# A nanobody against the ribonuclease VapC

VapC is a bacterial ribonuclease, the toxin of a toxin–antitoxin pair. The site studied here was a largely helical surface, bordered by loops and short stretches of strand.

Target sequence: MIFVDTSVFMYAVGREHPLRQSARDFLEHSVEARSRLVTSAEVLQELLHAYIPADRITTLDAALTLARSLTEVWSVEEADVVHARTLADRHRALGARDLIHLACCQRRGVTEIKTFDRALASAFG

Starting nanobody: QVQLVESGGGLVQAGGSLRLSCAASGFTFGIPDIAWFRRAPGKEREFVAYIFDILGITEYTDSVKGRFTISRDHAKNTVSLQMNSLRPEDTAVYYCAKSKYATSPDYDYWGQGTRVTVSA

Folding the sequences together gives this model.
């Protein structure tokens, strides 16, 4: 079970970029290998934050379609937020959204992540 | 409520062509992946073709490679199966199907099917 963060979806649907192919290759391999992928409503909310202010609705819809097609999407619960607060003391390099991702994964026993954010990847080990 | 509706089946002579379409409803942002299956008389349902358009993925069962082409019809927002060089053994009810997740081994949504008959 692998948690897929926002950066993977954004690169997969974004402009031509070396990481675009890396993101697409990961997702394609996951379909072929039948890997169980998960994400959270916080990831979907990050996509809204990134694309709505820029008026990039076609790109947003592609990213949401990709995430909802490939992943089981977790709700974010109050307990996730409270746990993220406690993680903040040990993970001072992580922003609040990344702390939510880490908290969601820890509370659900998910120890593997796919991300292009080096700080977040390091927090998983 | 998710619904899949196949169309385009019919009777055709061996060597002929048909184009099947799969229309989907109940999805807010469209469907990036769809599979085609078929069931011949007296046989179990078998995989035919798969597309995941956003990722550029297509897959085919060996017996249809080079003869069938799965594609997205952007003008009609449908997935199509172009079937060329048809043979009597292609006679079946053809279904489009979708998993809840593209990584799932199981298909959760099925159309009612469209009948294809290929005469000798």
């Amino acid at each position: 079970m692998i948690f897929v963060d926002t950066s993977v979806f954004m690169y997969a649907v974004g402009r031509e970029h070396p990481l675009r192919q890396s993101a697409r290759d990961f997702l394609e391999h996951s379909v072929e290998a039948r890997s169980r992928l998960v994400t959270s409503a916080e990831v979907l909310q990050e996509l809204l934050h990134a694309y709505i202010p820029a008026d990039r609705i076609t790109t947003l819809d592609a990213a949401l379609t990709l995430a909802r097609s490939l992943t089981e999407v977790w709700s974010v619960e109050e307990a996730d937020v409270v746990h993220a607060r406690t993680l903040a003391d040990r993970h001072r390099a992580l922003g609040a959204r990344d702390l939510i991702h880490l908290a969601c994964c820890q509370r659900r026993g998910v120890t593997e992540i796919k991300t292009f954010d080096r700080a977040l990847a390091s927090a998983f080990g | 409520q998710v619904q899949l509706v196949e169309s385009g089946g019919g009777l055709v002579q061996a060597g002929g062509s048909l184009r099947l379409s799969c229309a989907a409803s109940g999805f807010t942002f469209g469907i990036p992946d769809i599979a085609w299956f078929r069931r011949a008389p007296g046989k179990e349902r078998e995989f035919v073709a798969y597309i995941f358009d956003i990722l550029g993925i297509t897959e085919y069962t060996d017996s249809v490679k080079g003869r069938f082409t799965i594609s997205r019809d952007h003008a009609k927002n449908t997935v199509s199966l172009q079937m060329n060089s048809l043979r009597p053994e292609d006679t079946a009810v053809y279904y489009c199907a979708k998993s809840k997740y593209a990584t799932s081994p199981d298909y959760d949504y099925w159309g009612q099917g469209t009948r294809v008959t290929v005469s000798a």

Numbering is sequential along each chain, without antibody conventions. The nanobody's CDR1 loop lay along target residues 61–70, CDR2 bridged that helix and the one carrying target Arg24, and CDR3 met the edge around target Arg34 and Glu72.

The structures and binding effects described, however plausible, were computed rather than measured. Each variant carried one replacement in the template, the best design up to that point.

## CDR3 and the edge of the site

T103E replaced a threonine that rested against target Ser30, Val31, Arg34 and Leu37 and hydrogen-bonded to the Ser35 backbone. Under T103E, the predicted interface became far weaker. No reliable binding geometry emerged; a longer, charged side chain probably suited this partly nonpolar niche poorly.

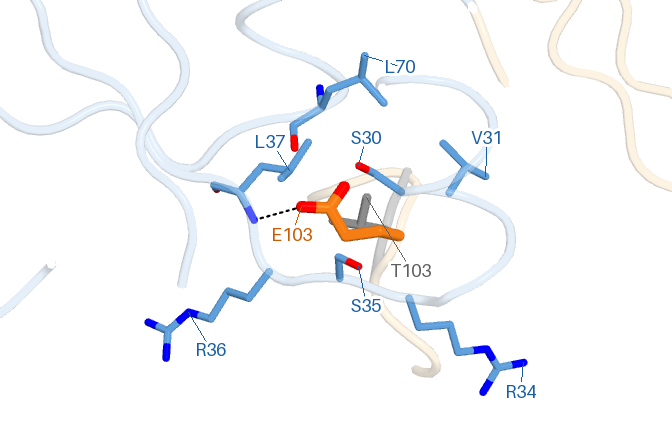
T103E, with the old side chain gray, the new one orange and target residues, including Arg34 and Ser35, blue. Throughout, dashed lines are the polar contacts of just the one model drawn; a bond that most other predictions lack is treated as absent in the text.

K98Y put tyrosine in place of a lysine that only grazed target Ser69. What it did to predicted binding was weaken it greatly. The complex could not be modelled with confidence. So marginal a contact did not explain the loss, and the lysine may instead have supported the shape of CDR3.

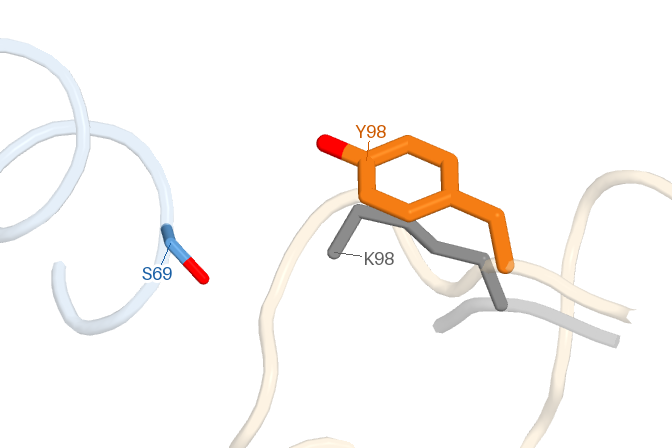
K98Y beside target Ser69.

Y101H changed the ring lying against target Thr71 and Glu72. For this variant, the computed strength of binding shrank. Its placement was uncertain, but the smaller histidine perhaps covered that surface less well.

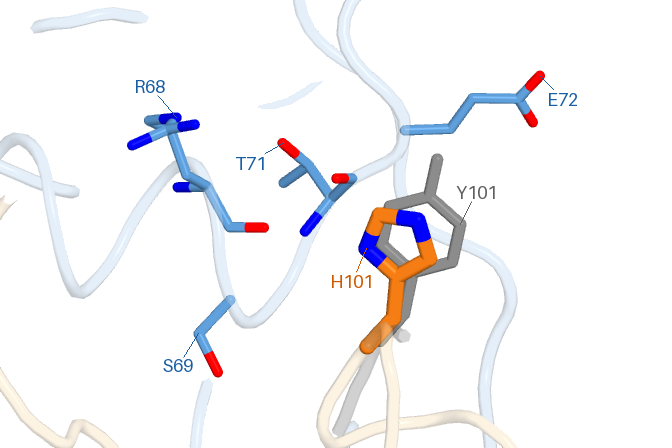
Y101H near target Thr71 and Glu72.

## CDR2 between the helices

L55H replaced a leucine in contact with target Leu27 and Leu66. Its predicted effect on binding was strongly negative. No dependable arrangement was found, and a polar ring was presumably a poor partner for two leucines.

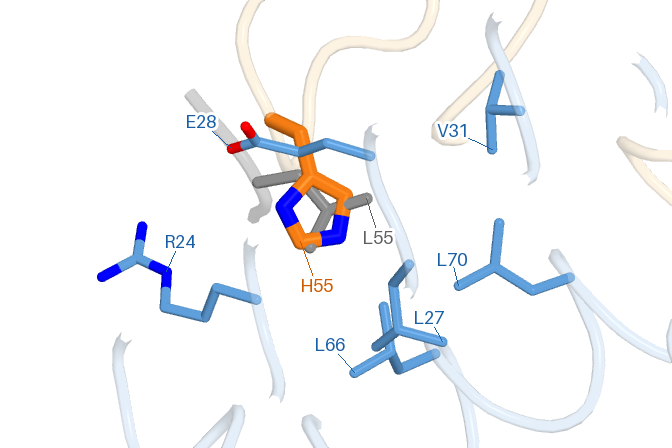
L55H near target Leu27 and Leu66.

## The tip of CDR3

T103N substituted an amide for the threonine held between target Ser30, Val31, Arg34, Ser35 and Leu37. Against the target, it made for a better predicted binder and became the template. Asn103 kept the hydrogen bond to the target Ser35 backbone, added one to the Leu70 backbone and rested against Leu70. Bridging two target segments apparently outweighed the packing given up.

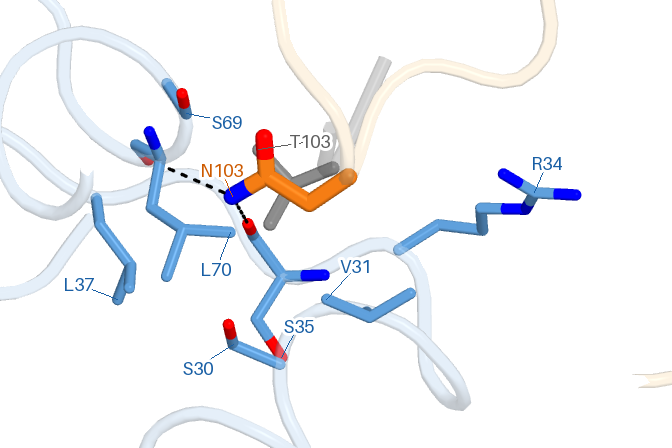
T103N near target Ser35 and Leu70.

S104L replaced a serine whose backbone hydrogen-bonded to target Arg34. Calculations indicated that it disfavored complex formation. Leu104 found no lasting contact, probably because this charged edge offered little to a hydrocarbon side chain.

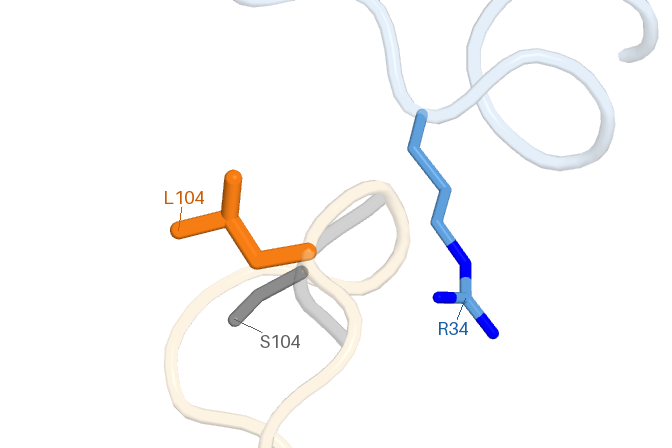
S104L beside target Arg34.

S104R exchanged the same serine, with its backbone bond to target Arg34, for arginine. Under S104R, the modelled interface became stronger, and the replacement joined T103N in the template. Arg104 lay against target Glu72 and formed a salt bridge with it, which seemingly outweighed repulsion from nearby target Arg36.

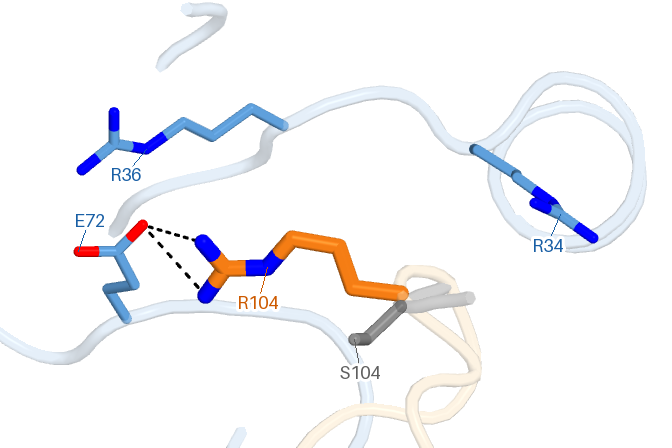
S104R with target Arg34, Arg36 and Glu72.

R104K placed lysine where arginine had paired with target Glu72. What this did to computed binding was weaken it. Despite its positive charge, Lys104 held no persistent contact, suggesting that the pairing needed arginine's reach and broad guanidinium group.

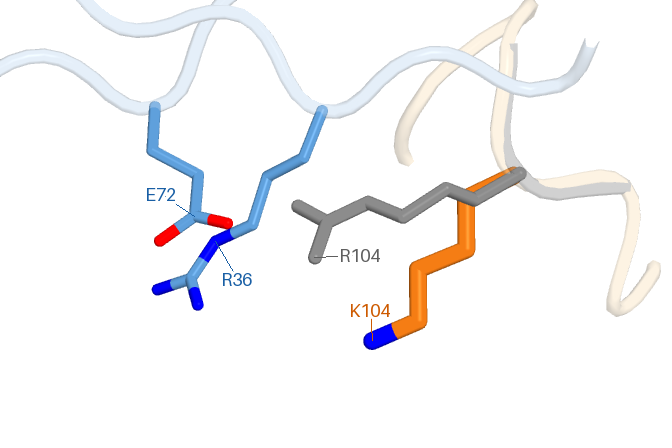
R104K with target Arg36 and Glu72.

P105D replaced a proline resting against target Arg34. For this variant, the predicted strength of binding shrank sharply. Yet Asp105 retained the contact and added a salt bridge to that arginine, so the contacts did not explain the result. Proline's restraint of the loop may have mattered more.

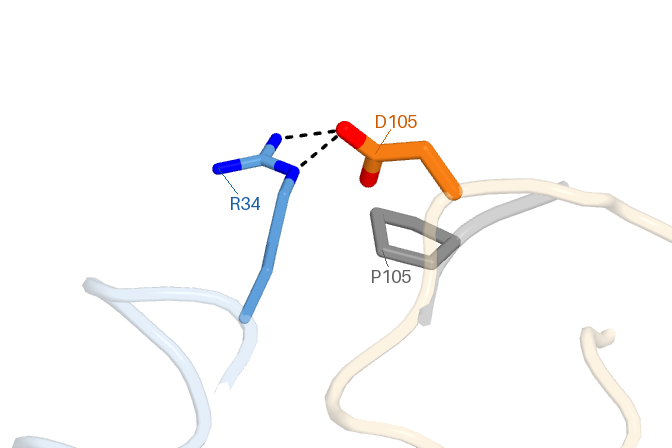
P105D beside target Arg34.

## CDR1 along the helix

P32L put leucine in place of a proline that, in this template, touched only target Thr65. Its computed effect on binding was positive, and it was carried forward with T103N and S104R. Leu32 reached target Leu66 as well as Thr65.

Other binder residues adjusted. Phe29 gained a backbone hydrogen bond to target Thr65 but left Arg68, Ile54 traded target Thr65 and Leu66 for Val13, and Leu55 met target Arg24. The benefit probably came from added nonpolar contact together with this reseating of both loops.

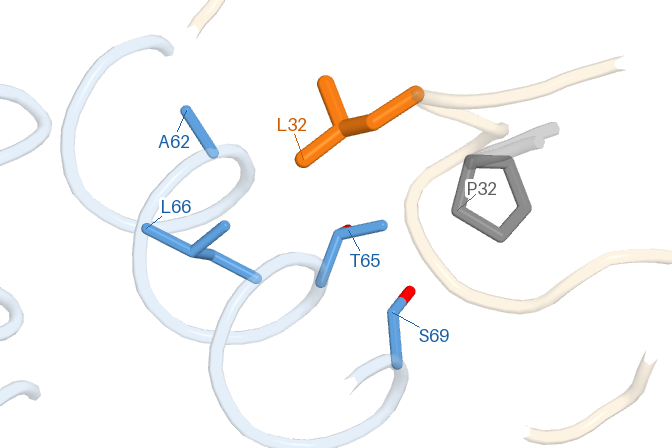
P32L near target Thr65 and Leu66.

I31P replaced the neighboring isoleucine, which merely brushed target Thr65. It made for a worse predicted binder. Pro31 had no stable target partner, while binder Phe29 lost its hydrogen bond to target Thr65 and binder Ile54 left target Val13. Proline may have constrained CDR1 in a way that disturbed its seating.

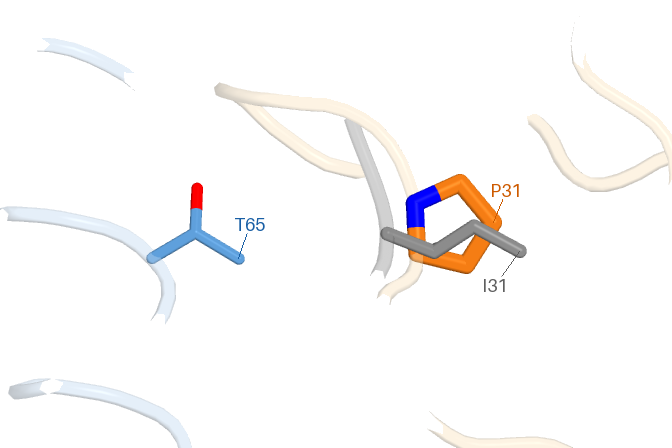
I31P beside target Thr65.

## CDR3 at the charged edge

R104L substituted leucine for the arginine paired with target Glu72. Calculations indicated that it strongly disfavored complex formation. Leu104 made only a backbone hydrogen bond to target Arg34, apparently poor compensation for the salt bridge.

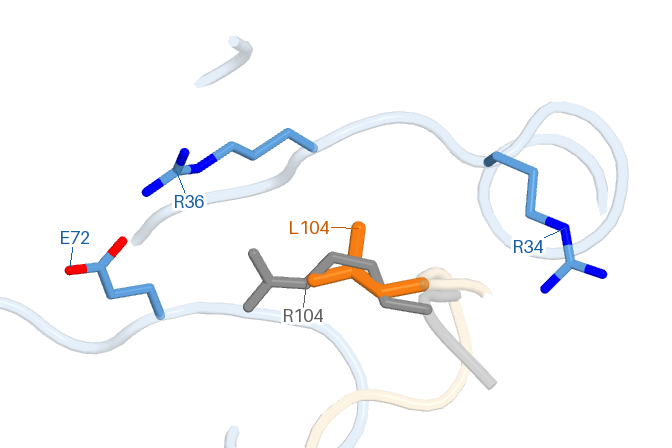
R104L with target Arg34, Arg36 and Glu72.

## CDR2 and CDR1 on the helical face

I54W enlarged a CDR2 residue that touched target Val13 and hydrogen-bonded through its backbone to target Arg24. Under I54W, the predicted interface became weaker. Trp54 spread across target Ala12, Val13, Arg24 and Leu66, but binder Leu55 lost contact with Arg24. The bulky ring may have gained its contacts at its neighbor's expense.

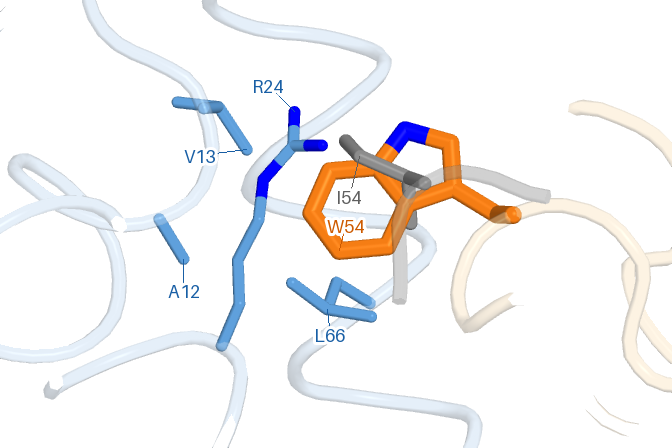
I54W with target Ala12, Val13, Arg24 and Leu66.

L32E introduced a carboxylate where the CDR1 leucine met target Thr65 and Leu66. What it did to modelled binding was weaken it. The glutamate kept only the Thr65 contact, and the three contacts gained elsewhere with P32L disappeared. Binder Phe29, Phe52 and Ile54 picked up target Arg68, Ser69 and Ala62, respectively, but these apparently could not offset a charge placed near nonpolar target Leu66.

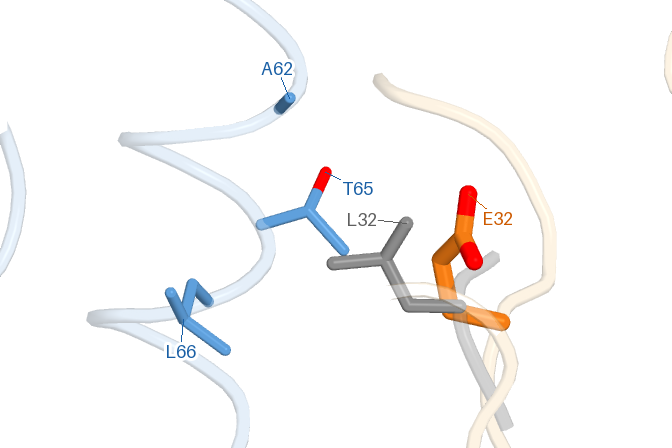
L32E with target Ala62, Thr65 and Leu66.

## CDR3 positions 103 to 105

N103S shortened the residue linking the backbones of target Ser35 and Leu70. For this variant, the computed strength of binding fell steeply. Ser103 bonded to target Ser35 and touched Arg34 but no longer engaged Leu70, and binder Ile54 lost target Val13. Like threonine, serine seemed unable to span both segments.

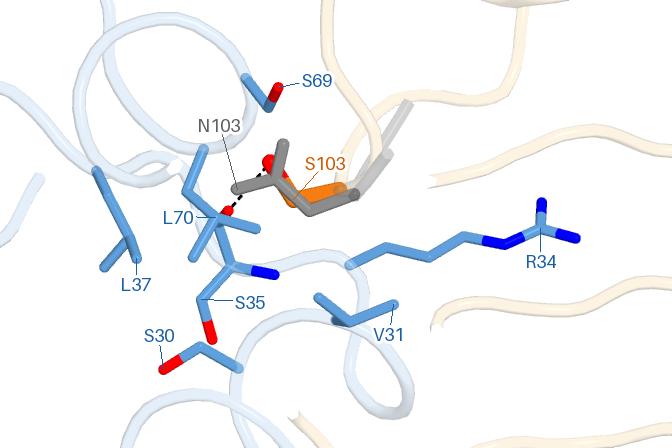
N103S near target Arg34, Ser35 and Leu70.

P105G removed the ring that lay against target Arg34. Its predicted effect on binding was negative. Gly105 scarcely reached that arginine and, like aspartate, probably left the loop more flexible.

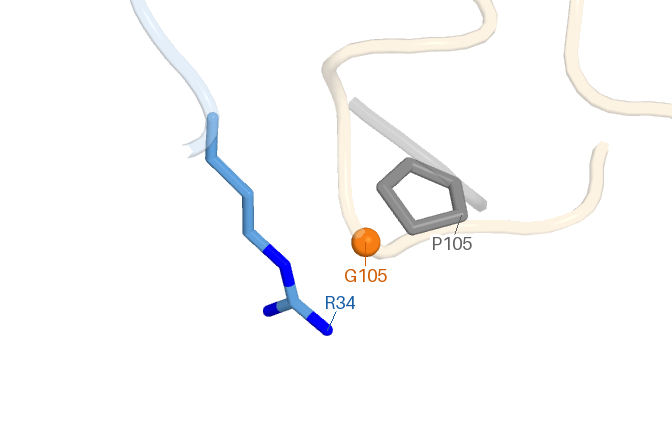
P105G beside target Arg34.

N103D turned the amide bonded to target Ser35 and Leu70 into a carboxylate of similar size. Against the target, it made for a far worse predicted binder. No trustworthy geometry resulted. Aspartate lacks the amide's hydrogen-bond donor and would likely have faced backbone carbonyls with a negative charge, a difficulty shared by glutamate.

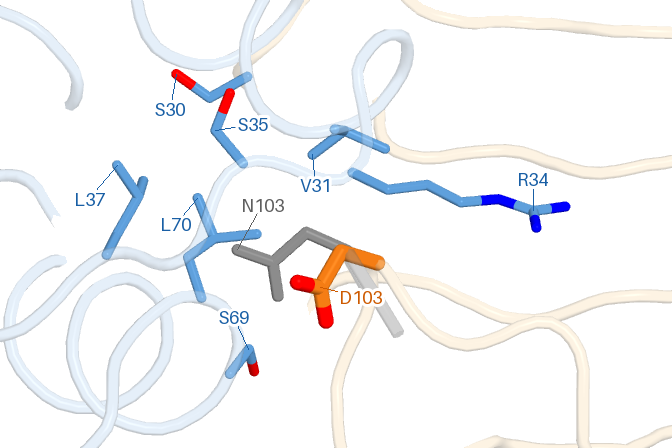
N103D near target Ser35 and Leu70.

R104Q placed a neutral amide where arginine had bridged to target Glu72, close to target Arg36. Calculations indicated that it disfavored complex formation. Gln104 only skimmed Arg36, suggesting that relief from repulsion was worth less than the lost ion pair.

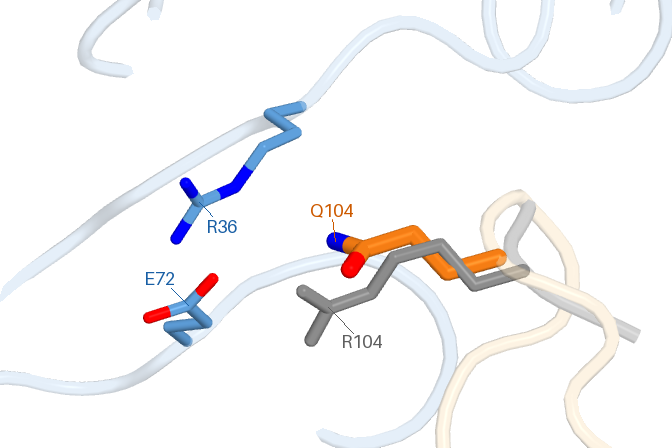
R104Q with target Arg36 and Glu72.

## The whole interface

The best design combined P32L, T103N and S104R. It was predicted to bind far better than the starting nanobody, and its interface was modelled with confidence.

Final nanobody: QVQLVESGGGLVQAGGSLRLSCAASGFTFGILDIAWFRRAPGKEREFVAYIFDILGITEYTDSVKGRFTISRDHAKNTVSLQMNSLRPEDTAVYYCAKSKYANRPDYDYWGQGTRVTVSA

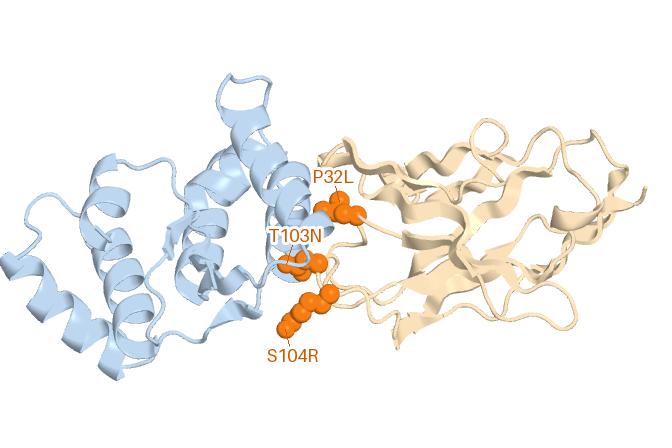
The final complex, with the target pale blue, the binder pale orange and the side chains changed from the start as orange spheres.

On the target's helices, the predictions favored medium-sized aliphatic side chains: Leu32 against target Thr65 and Leu66, Ile54 against target Val13, and Leu55 against target Arg24, Leu27 and Glu28. Binder Phe29, Phe52 and Ile57 completed this surface but were never varied.

At the edge, they favored precise polar pairing: Asn103 bridging the target Ser35 and Leu70 backbones, and Arg104 reaching target Glu72. Around these, Tyr101 covered target Thr71 and Glu72, Ala102 bonded backbone to backbone with target Ser69, and rigid Pro105 rested on target Arg34.

The predictions argued against acidic residues at binder positions 32, 103 and 105, histidine at 55 or 101, tryptophan at 54, tyrosine at 98, proline at 31 and glycine at 105. Serine did not stand in for Asn103, nor did lysine, glutamine or leucine for Arg104, so reach and geometry appeared to matter alongside polarity and charge.